Designing an antibody Fv against a bacterial cupin domain-containing protein

The target sequence: MLTNPFTGQTIEFLSEDEGLLVMESSYRPGGAPAPAHLHPSQEERFTVLSGAVETVIDGEPRTLREGDELVISAGTPHVFGGHATEPGTVRWEVRPALRTREFFERLHAALEGNADPDAPGSQEAIAAFDFADYEDVFRAT

The starting Fv, with residues numbered sequentially along each chain: VH: EVQLQQSGAELVKPGASVKLSCTASGFTITSYDMHWVKQRPEQGLEWIGRIIPYSGYIKYDPKFQGKATITADTSSNSAYLQLSSLTSEDTAVYYCSRSSWFVPEWYWGQGTLVTVSA VL: DIQMTQSPSSLSASLGGKVTITCKASQDLLNLFAWYQHKPGKGPRLLIHYASNLHPGIPSRFSGSGSGRDYSFSISNLEPEDIATYYCLQQLMSETFGGGTKLEIK

Predicted structure:
């Protein structure tokens, strides 16, 4: 299980079969979401298993609650993260999987080793994570 | 050791263009977002836009669409702001700044004063 | 295009007092929202990120709250070094500063 020390998001990898990556992710109340981004060739499906999460799709904010589903098409800019006051858990599916698991594992290794970004050496270690290596799975917007 | 060194003050005539530079040292701009911010005392701070140098993605505040052009040159580790069709409203201090996905605090250059005068 | 309305535009308060500044956004920001202090001749200084998270090294007399479209920022136990202009900043998918609040201490 991966943990983001800045946002409190967790990721558990459940399966990867026939190019479909299935994860479970949890979000703490008031944790910051990942910045706006897109996935150039991957579709994401989220199913809210419990609580609530927040999204912004094409600039439009929406709260998702237990039982809600969301599909984010390839190339669509979005923000996805925790709700201000409620925890949330989602089933998270990515197709095609590509290097998404590797991306999160390397990203979280950089984040967990540098939980205080203002500590000496932390900025250099975080900067060593190169988003350009993963443009096939993640592009900031 | 981390520094954003901005180009010197500019005195320019209305209708002209100017190109400001911001050179990074102590880090590589490809690992960060590079921003430009305008400051006039009566208007406060105004975000102009950002460039993401590794992808070339650029986002502008709508108020600066057509006025500002942001570019980056990774070989010189620099970001640029070009302002066109200058008027007295463009007289301001212009800051470059960097941000990253992981670090909430922006790092700021020293600012460049642009004065538009006949 | 997100509009940010920051109030008040100026404040005057006594040492040791408390002030509150507000920002209202034209749409929900999902707490992607920060407060900055700006003094002449210096770059803006981050005080609070993600609406309520005190940035490391910032005194606890600074605080932020709010969600959705409505955000508040407070300084308690005002000190002379708090004389500055304060800005809110939305960071949803772009950046927009509020109009700023000049704080004077009498």
């Amino acid at each position: 299980m991966l943990t983001n020390p800045f946002t409190g998001q967790t990721i558990e990898f459940l399966s990867e079969d026939e190019g479909l990556l299935v994860m479970e992710s949890s979000y703490r109340p008031g944790g910051a979401p990942a910045p706006a981004h897109l996935h150039p060739s991957q579709e994401e499906r989220f199913t809210v298993l419990s609580g609530a999460v927040e999204t912004v799709i094409d600039g439009e904010p929406r709260t998702l609650r237990e039982g809600d589903e969301l599909v984010i098409s390839a190339g669509t800019p979005h923000v996805f993260g925790g709700h201000a006051t409620e925890p949330g858990t989602v089933r998270w599916e990515v197709r095609p999987a590509l290097r998404t698991r590797e991306f999160f594992e390397r990203l979280h290794a950089a984040l967990e080793g540098n939980a205080d970004p203002d500590a000496p050496g932390s900025q250099e270690a975080i900067a060593a994570f190169d988003f350009a290596d993963y443009e096939d799975v993640f592009r900031a917007t | 050791e981390v520094q954003l060194q901005q180009s010197g003050a500019e005195l320019v005539k209305p209708g002209a263009s100017v190109k400001l530079s911001c050179t990074a040292s102590g880090f590589t701009i490809t690992s960060y977002d590079m921003h430009w911010v305008k400051q006039r005392p009566e208007q406060g701070l105004e975000w102009i836009g950002r460039i993401i140098p590794y992808s070339g993605y650029i986002k502008y505040d709508p108020k600066f669409q057509g006025k500002a052009t942001i570019t980056a040159d990774t070989s010189s580790n620099s970001a640029y702001l070009q302002l066109s069709s200058l008027t007295s409203e463009d007289t301001a201090v212009y800051y470059c700044s960097r941000s990253s996905w992981f670090v909430p605090e922006w790092y700021w250059g020293q600012g460049t004063l642009v004065t538009v005068s006949a | 295009d997100i509009q940010m309305t920051q109030s008040p535009s100026s404040l005057s308060a006594s040492l040791g007092g408390k002030v509150t500044i507000t920002c209202k956004a034209s749409q929900d920001l999902l707490n992607l929202f920060a407060w900055y202090q700006h003094k002449p001749g210096k770059g803006p200084r981050l005080l609070i990120h993600y609406a309520s998270n005190l940035h490391p090294g910032i005194p606890s007399r600074f605080s932020g709250s709010g969600s959705g479209r409505d955000y508040s920022f407070s300084i308690s136990n005002l000190e002379p070094e708090d004389i500055a202009t304060y800005y809110c900043l939305q960071q949803l998918m772009s950046e927009t500063f509020g109009g700023g609040t000049k704080l004077e201490i009498k």

All structures and binding effects described here are predicted by computer, and none has been measured in a laboratory.

1. What does heavy-chain S55D do in CDR-H2? Computed binding goes down sharply, and the starting design remains the parent sequence, the one on which further changes are made. The serine lies just within reach of target E135, whereas the aspartate variant cannot be placed on the target with confidence. Repulsion between two neighboring carboxylates is a plausible cause, although there is no reliable structure in which to check it.

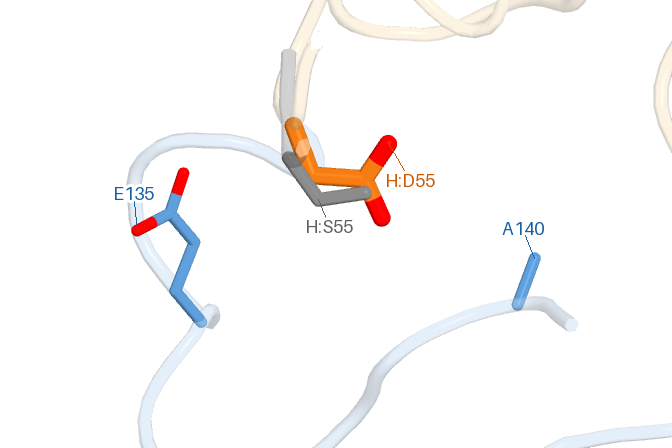
Heavy-chain S55D near target E135 and A140, with the old side chain in gray, the new one in orange and the target's residues in blue. Each close-up shows one of several predicted models, with close polar atoms joined by dashes; the description keeps to bonds found in a majority of the models.

2. How does the design respond to heavy-chain T30R in CDR-H1? It scores about level with the parent sequence, and the change is set aside. The threonine has no consistent contact with the target. The longer, positively charged arginine forms a salt bridge with target D130 and rests against A132, while neighboring heavy-chain S31 gains a hydrogen bond to D130. These additions bring no net predicted benefit, perhaps because pairing charges at an exposed edge only just repays the cost of displacing water and restraining a flexible side chain.

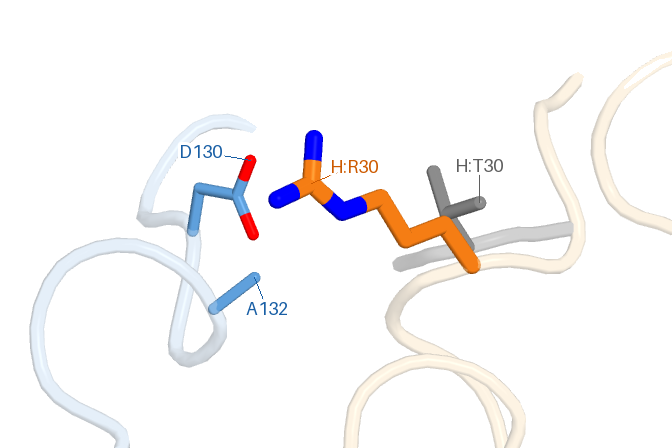
Heavy-chain T30R with target D130 and A132.

3. What happens with light-chain L92V in CDR-L3? This variant scores above the parent sequence and takes its place. Both leucine and valine make a hydrophobic contact with V56, on a strand of the target. Elsewhere, heavy-chain V103 comes to touch target Q123, and heavy-chain Y54 loses its hydrogen bond to the backbone of target A140. The shorter valine may let the Fv settle more comfortably against the strand, but the contacts alone do not explain the gain.

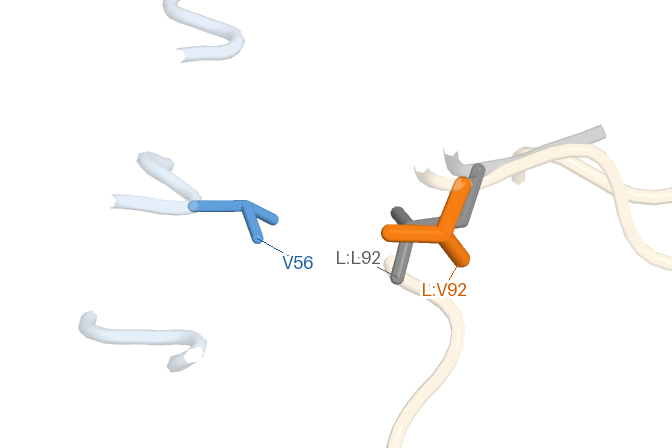
Light-chain L92V beside target V56.

4. Where does light-chain D28T + L30R, in CDR-L1, leave the design? It scores far below the parent sequence, so neither change is kept. In the parent, light-chain D28 only grazes target P61, while light-chain L30 lies along the target strand formed by E54, T55 and V56. The variant has no dependable binding position. An arginine might be expected to pair with target E54, but it also replaces a compact hydrophobic contact with a long, charged group. That trade could be the problem, though the two changes are not tested separately.

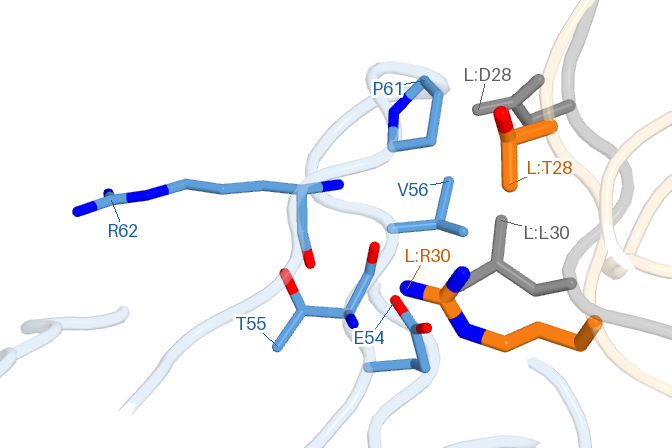
Light-chain D28T + L30R, laid onto the earlier design's pose, with target E54, T55, V56, P61 and R62.

5. Does heavy-chain Y57F in CDR-H2 make a difference? Computed binding holds roughly steady, and the parent sequence keeps its tyrosine. Either ring rests against target T141. Since phenylalanine is tyrosine without the hydroxyl, the result suggests that the ring provides the contact and the hydroxyl adds little.

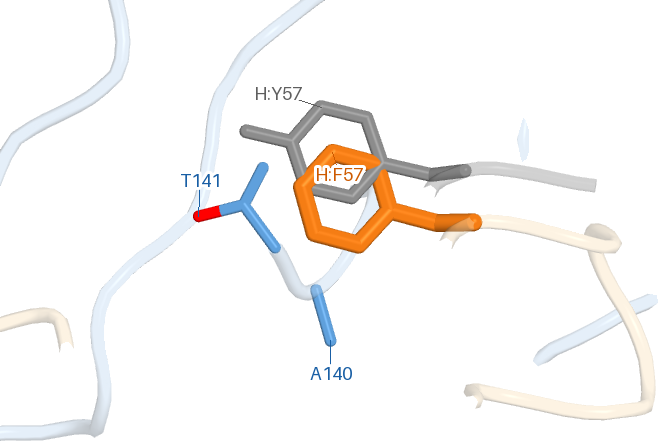
Heavy-chain Y57F with target A140 and T141.

6. And what of the same exchange nearby in that loop, heavy-chain Y54F? Here computed binding goes down, and the change is dropped. The phenylalanine touches target F131, A132 and E135, just as the tyrosine does, so the contacts do not account for the loss. The hydroxyl may suit the partly polar surroundings of target E135 and the nearby backbone, even without a steady hydrogen bond in this parent. The same substitution can evidently have different effects within one loop.

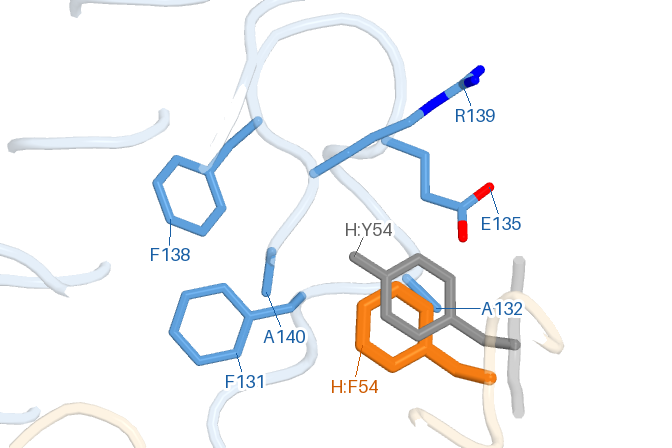
Heavy-chain Y54F among target F131, A132, E135, F138, R139 and A140.

7. What comes of heavy-chain Y57F + light-chain M93F? The pair scores below the parent sequence and is not carried forward. Heavy-chain F57 again meets target T141. In CDR-L3, light-chain M93 nestles among target A36, V56, P77, H78 and V79, and the phenylalanine keeps these neighbors while also reaching G59. Heavy-chain Y54 regains its hydrogen bond to the backbone of target A140. Because Y57F alone is neutral on this parent, M93F is the likely cause of the decline. A flexible methionine can probably follow the shape of this hollow better than a rigid ring, even one that touches more of it.

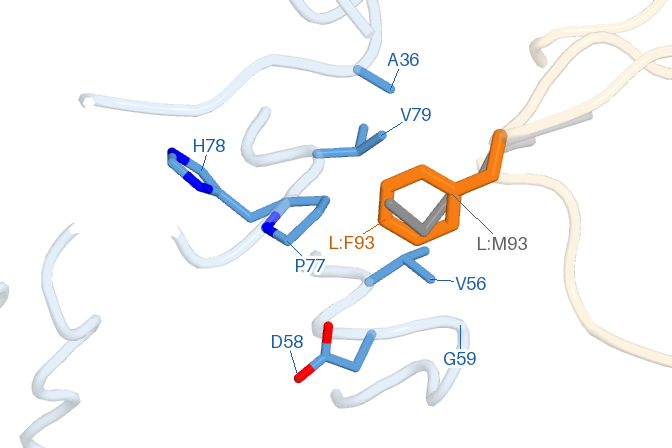
Light-chain M93F with target A36, V56, D58, G59, P77, H78 and V79.

8. What is the effect of heavy-chain Y32K in CDR-H1? The score is essentially unchanged, and so is the parent sequence. Lysine touches target A127 as tyrosine does, presumably through the hydrocarbon part of its side chain. CDR-H3 adjusts a little: heavy-chain W101 trades target A34 for A140, and heavy-chain F102 picks up target A34 and P35. The contact with A127 does not seem to require an aromatic ring.

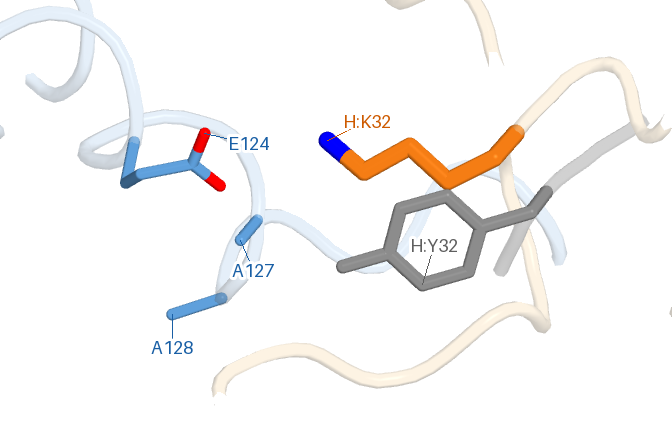
Heavy-chain Y32K near target E124, A127 and A128.

9. How does heavy-chain I52L + light-chain V92A fare? Computed binding goes down steeply, and both changes are discarded. In the parent sequence, heavy-chain I52 in CDR-H2 sits against target A140 and T141, and light-chain V92 against target V56. The variant's placement on the target is uncertain, so its contacts cannot be read. Leucine has the volume of isoleucine but branches at a different carbon, and alanine may be too short to reach target V56. Either change, or both together, could loosen the fit.

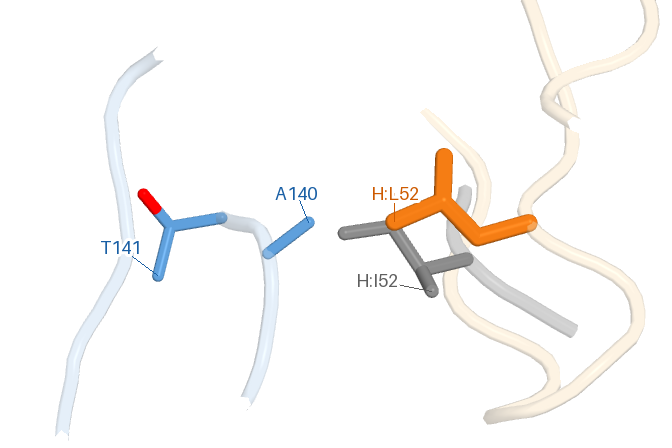
Heavy-chain I52L beside target A140 and T141.

10. What follows from heavy-chain I52R + V103I? The variant scores far below the parent sequence, which stays as it is. Arginine at heavy-chain position 52 still touches target A140 but loses T141. In CDR-H3, the isoleucine meets target F6 and N114, whereas the valine touches Q123, and heavy-chain W101 gains contact with target A140. The arginine forms no salt bridge, so placing an unpaired charge at a snug contact may be costly. A contribution from V103I cannot be excluded.

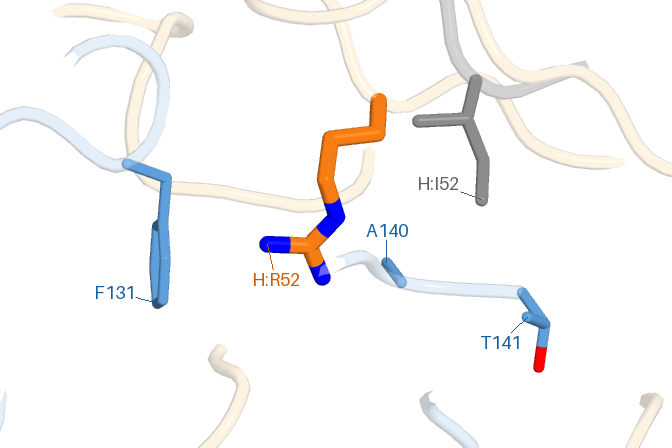
Heavy-chain I52R with target F131, A140 and T141.

11. How does heavy-chain Y32F + light-chain Q27M compare with the parent sequence? The two designs score about the same, and neither change is adopted. Heavy-chain F32 keeps the tyrosine's contact with target A127, in line with the tolerance seen in round 8. In CDR-L1, light-chain Q27 only brushes target G59 and P61, while the methionine settles against V56 and P61. This added hydrophobic contact brings no evident gain in the pair, possibly because it lies at the rim of the interface.

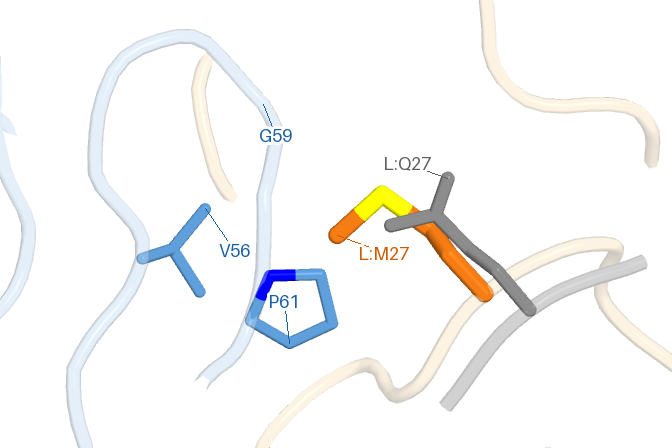
Light-chain Q27M with target V56, G59 and P61.

12. What does heavy-chain S100T + light-chain V92I do? Computed binding goes down, so the parent sequence is retained. Neither serine nor threonine at heavy-chain position 100, in CDR-H3, makes a lasting contact with the target. Light-chain I92 touches target V56 as the valine does, and the hydrogen bond from heavy-chain Y54 to the backbone of target A140 returns. Together with round 3, this suggests that light-chain position 92 has little room for anything larger than valine. However, the threonine could also be altering the shape of CDR-H3, and this round cannot separate the two effects.

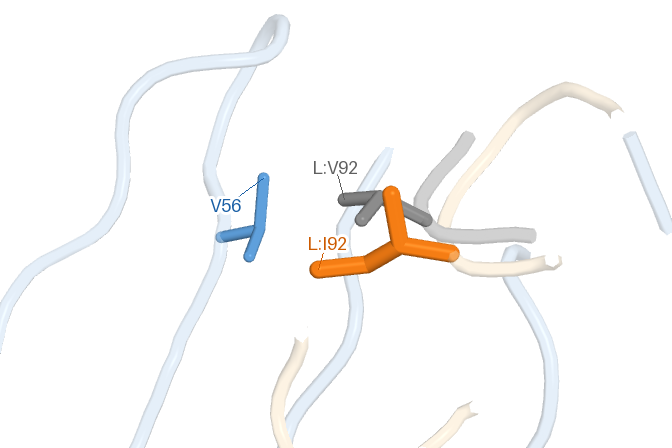
Light-chain V92I beside target V56.

13. What is the result of heavy-chain Y57F + W101L? Computed binding goes up, and the variant becomes the parent sequence with both changes. Heavy-chain F57 keeps the contact with target T141. In CDR-H3, the tryptophan spans a hydrophobic patch made of target A34, P35, L107, F131 and F138. Leucine gives up A34 and L107, holds on to P35, F131 and F138, and adds A140, while neighboring heavy-chain F102 gains target P35. Since Y57F alone makes no difference in round 5, W101L probably supplies the improvement. The leucine may fill the patch with less crowding and leave room for the phenylalanine beside it.

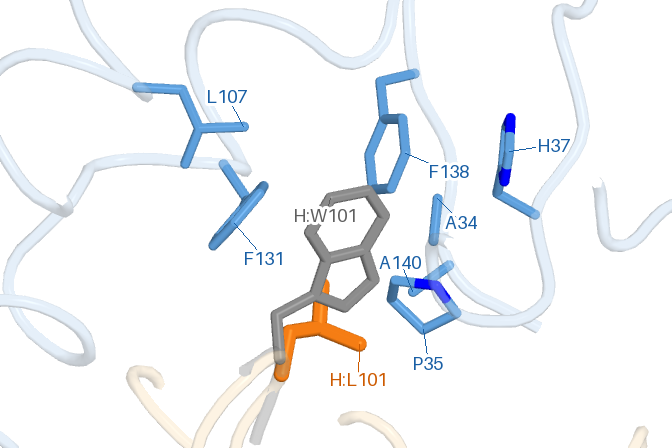
Heavy-chain W101L among target A34, P35, H37, L107, F131, F138 and A140.

14. What happens at that same position with heavy-chain L101V? It scores below the parent sequence, and the leucine stays. Valine still touches target P35, F131 and F138, but it no longer reaches A140. The site appears to favor an intermediate size, with tryptophan bulkier than ideal and valine too short to fill the space.

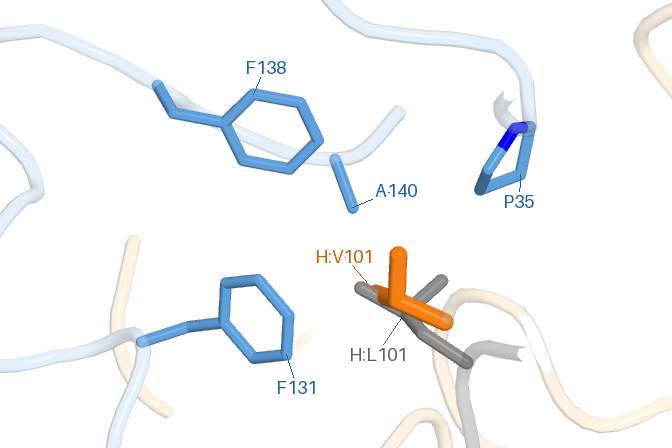
Heavy-chain L101V with target P35, F131, F138 and A140.

15. How does heavy-chain T30R + D33Y, in CDR-H1, turn out? The pair scores above the parent sequence, and both changes are kept. Neither original residue has a consistent contact with the target. Now the arginine rests against target A132, without the salt bridge of round 2, and the tyrosine lies against target A140 and T141.

The Fv also shifts on the target. Heavy-chain S31 gains hydrogen bonds to target D130 and the backbone of A132, and heavy-chain Y54 gains one to the backbone of target F138. In exchange, heavy-chain R50 loses its hydrogen bond to the backbone of target T141, heavy-chain V103 leaves target Q123, and light-chain L30 leaves target T55. Replacing an unengaged acid with a ring that covers the target's surface is a plausible source of the gain. Still, D33Y is never tried alone, and T30R is tried alone only on an earlier parent, so the credit belongs to the pair.

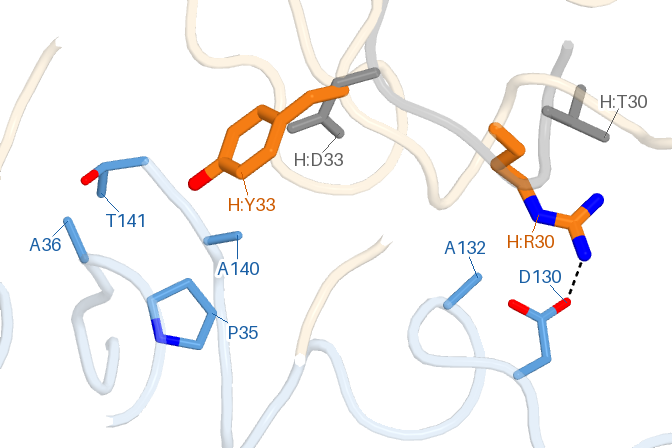
Heavy-chain T30R + D33Y with target P35, A36, D130, A132, A140 and T141.

The design from round 15 is the best overall. It carries heavy-chain T30R + D33Y + Y57F + W101L and light-chain L92V, scores far above the starting design, and has a confidently predicted interface.

Its sequence: VH: EVQLQQSGAELVKPGASVKLSCTASGFTIRSYYMHWVKQRPEQGLEWIGRIIPYSGFIKYDPKFQGKATITADTSSNSAYLQLSSLTSEDTAVYYCSRSSLFVPEWYWGQGTLVTVSA VL: DIQMTQSPSSLSASLGGKVTITCKASQDLLNLFAWYQHKPGKGPRLLIHYASNLHPGIPSRFSGSGSGRDYSFSISNLEPEDIATYYCLQQVMSETFGGGTKLEIK

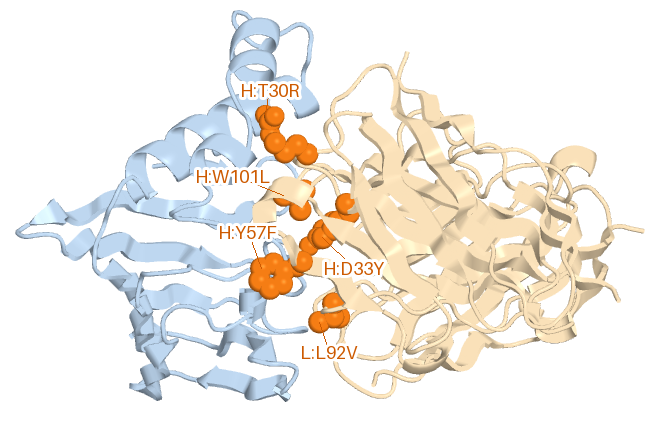
The whole final complex, with the target in pale blue, the binder in pale orange and the side chains that differ from the start as orange spheres.

What does this target want from a binder? The predictions favor well-fitted hydrophobic side chains at the center. Heavy-chain L101 and F102 together cover target A34, P35, L107, L111, F131, F138 and A140, and leucine does better at position 101 than either tryptophan or valine.

Along the target's stretch from D130 to T141, the predictions favor rings and uncharged hydrogen-bonding groups. Heavy-chain Y33 and I52 sit against target A140, and heavy-chain position 57 accepts either tyrosine or phenylalanine against target T141. Heavy-chain position 54 prefers tyrosine, which in the final model forms hydrogen bonds to the backbone of target F138 and A140. The small heavy-chain S31 and S55 add further hydrogen bonds to the target's backbone.

On the other side of the interface, the favored residues are a compact light-chain V92 against target V56, a flexible light-chain M93 in the hollow by target P77, H78 and V79, and light-chain L30 beside target P33 and E54.

The predictions argue against an acid at heavy-chain position 55, a phenylalanine at heavy-chain position 54 and, probably, a rigid ring at light-chain position 93. Arginine at heavy-chain position 52 or light-chain position 30 also looks risky, as do leucine at heavy-chain position 52 and alanine or isoleucine at light-chain position 92, though each is tested only alongside another change. Added contacts at the rim do not reliably raise computed binding, and the fit of the side chains already touching the target appears to matter more.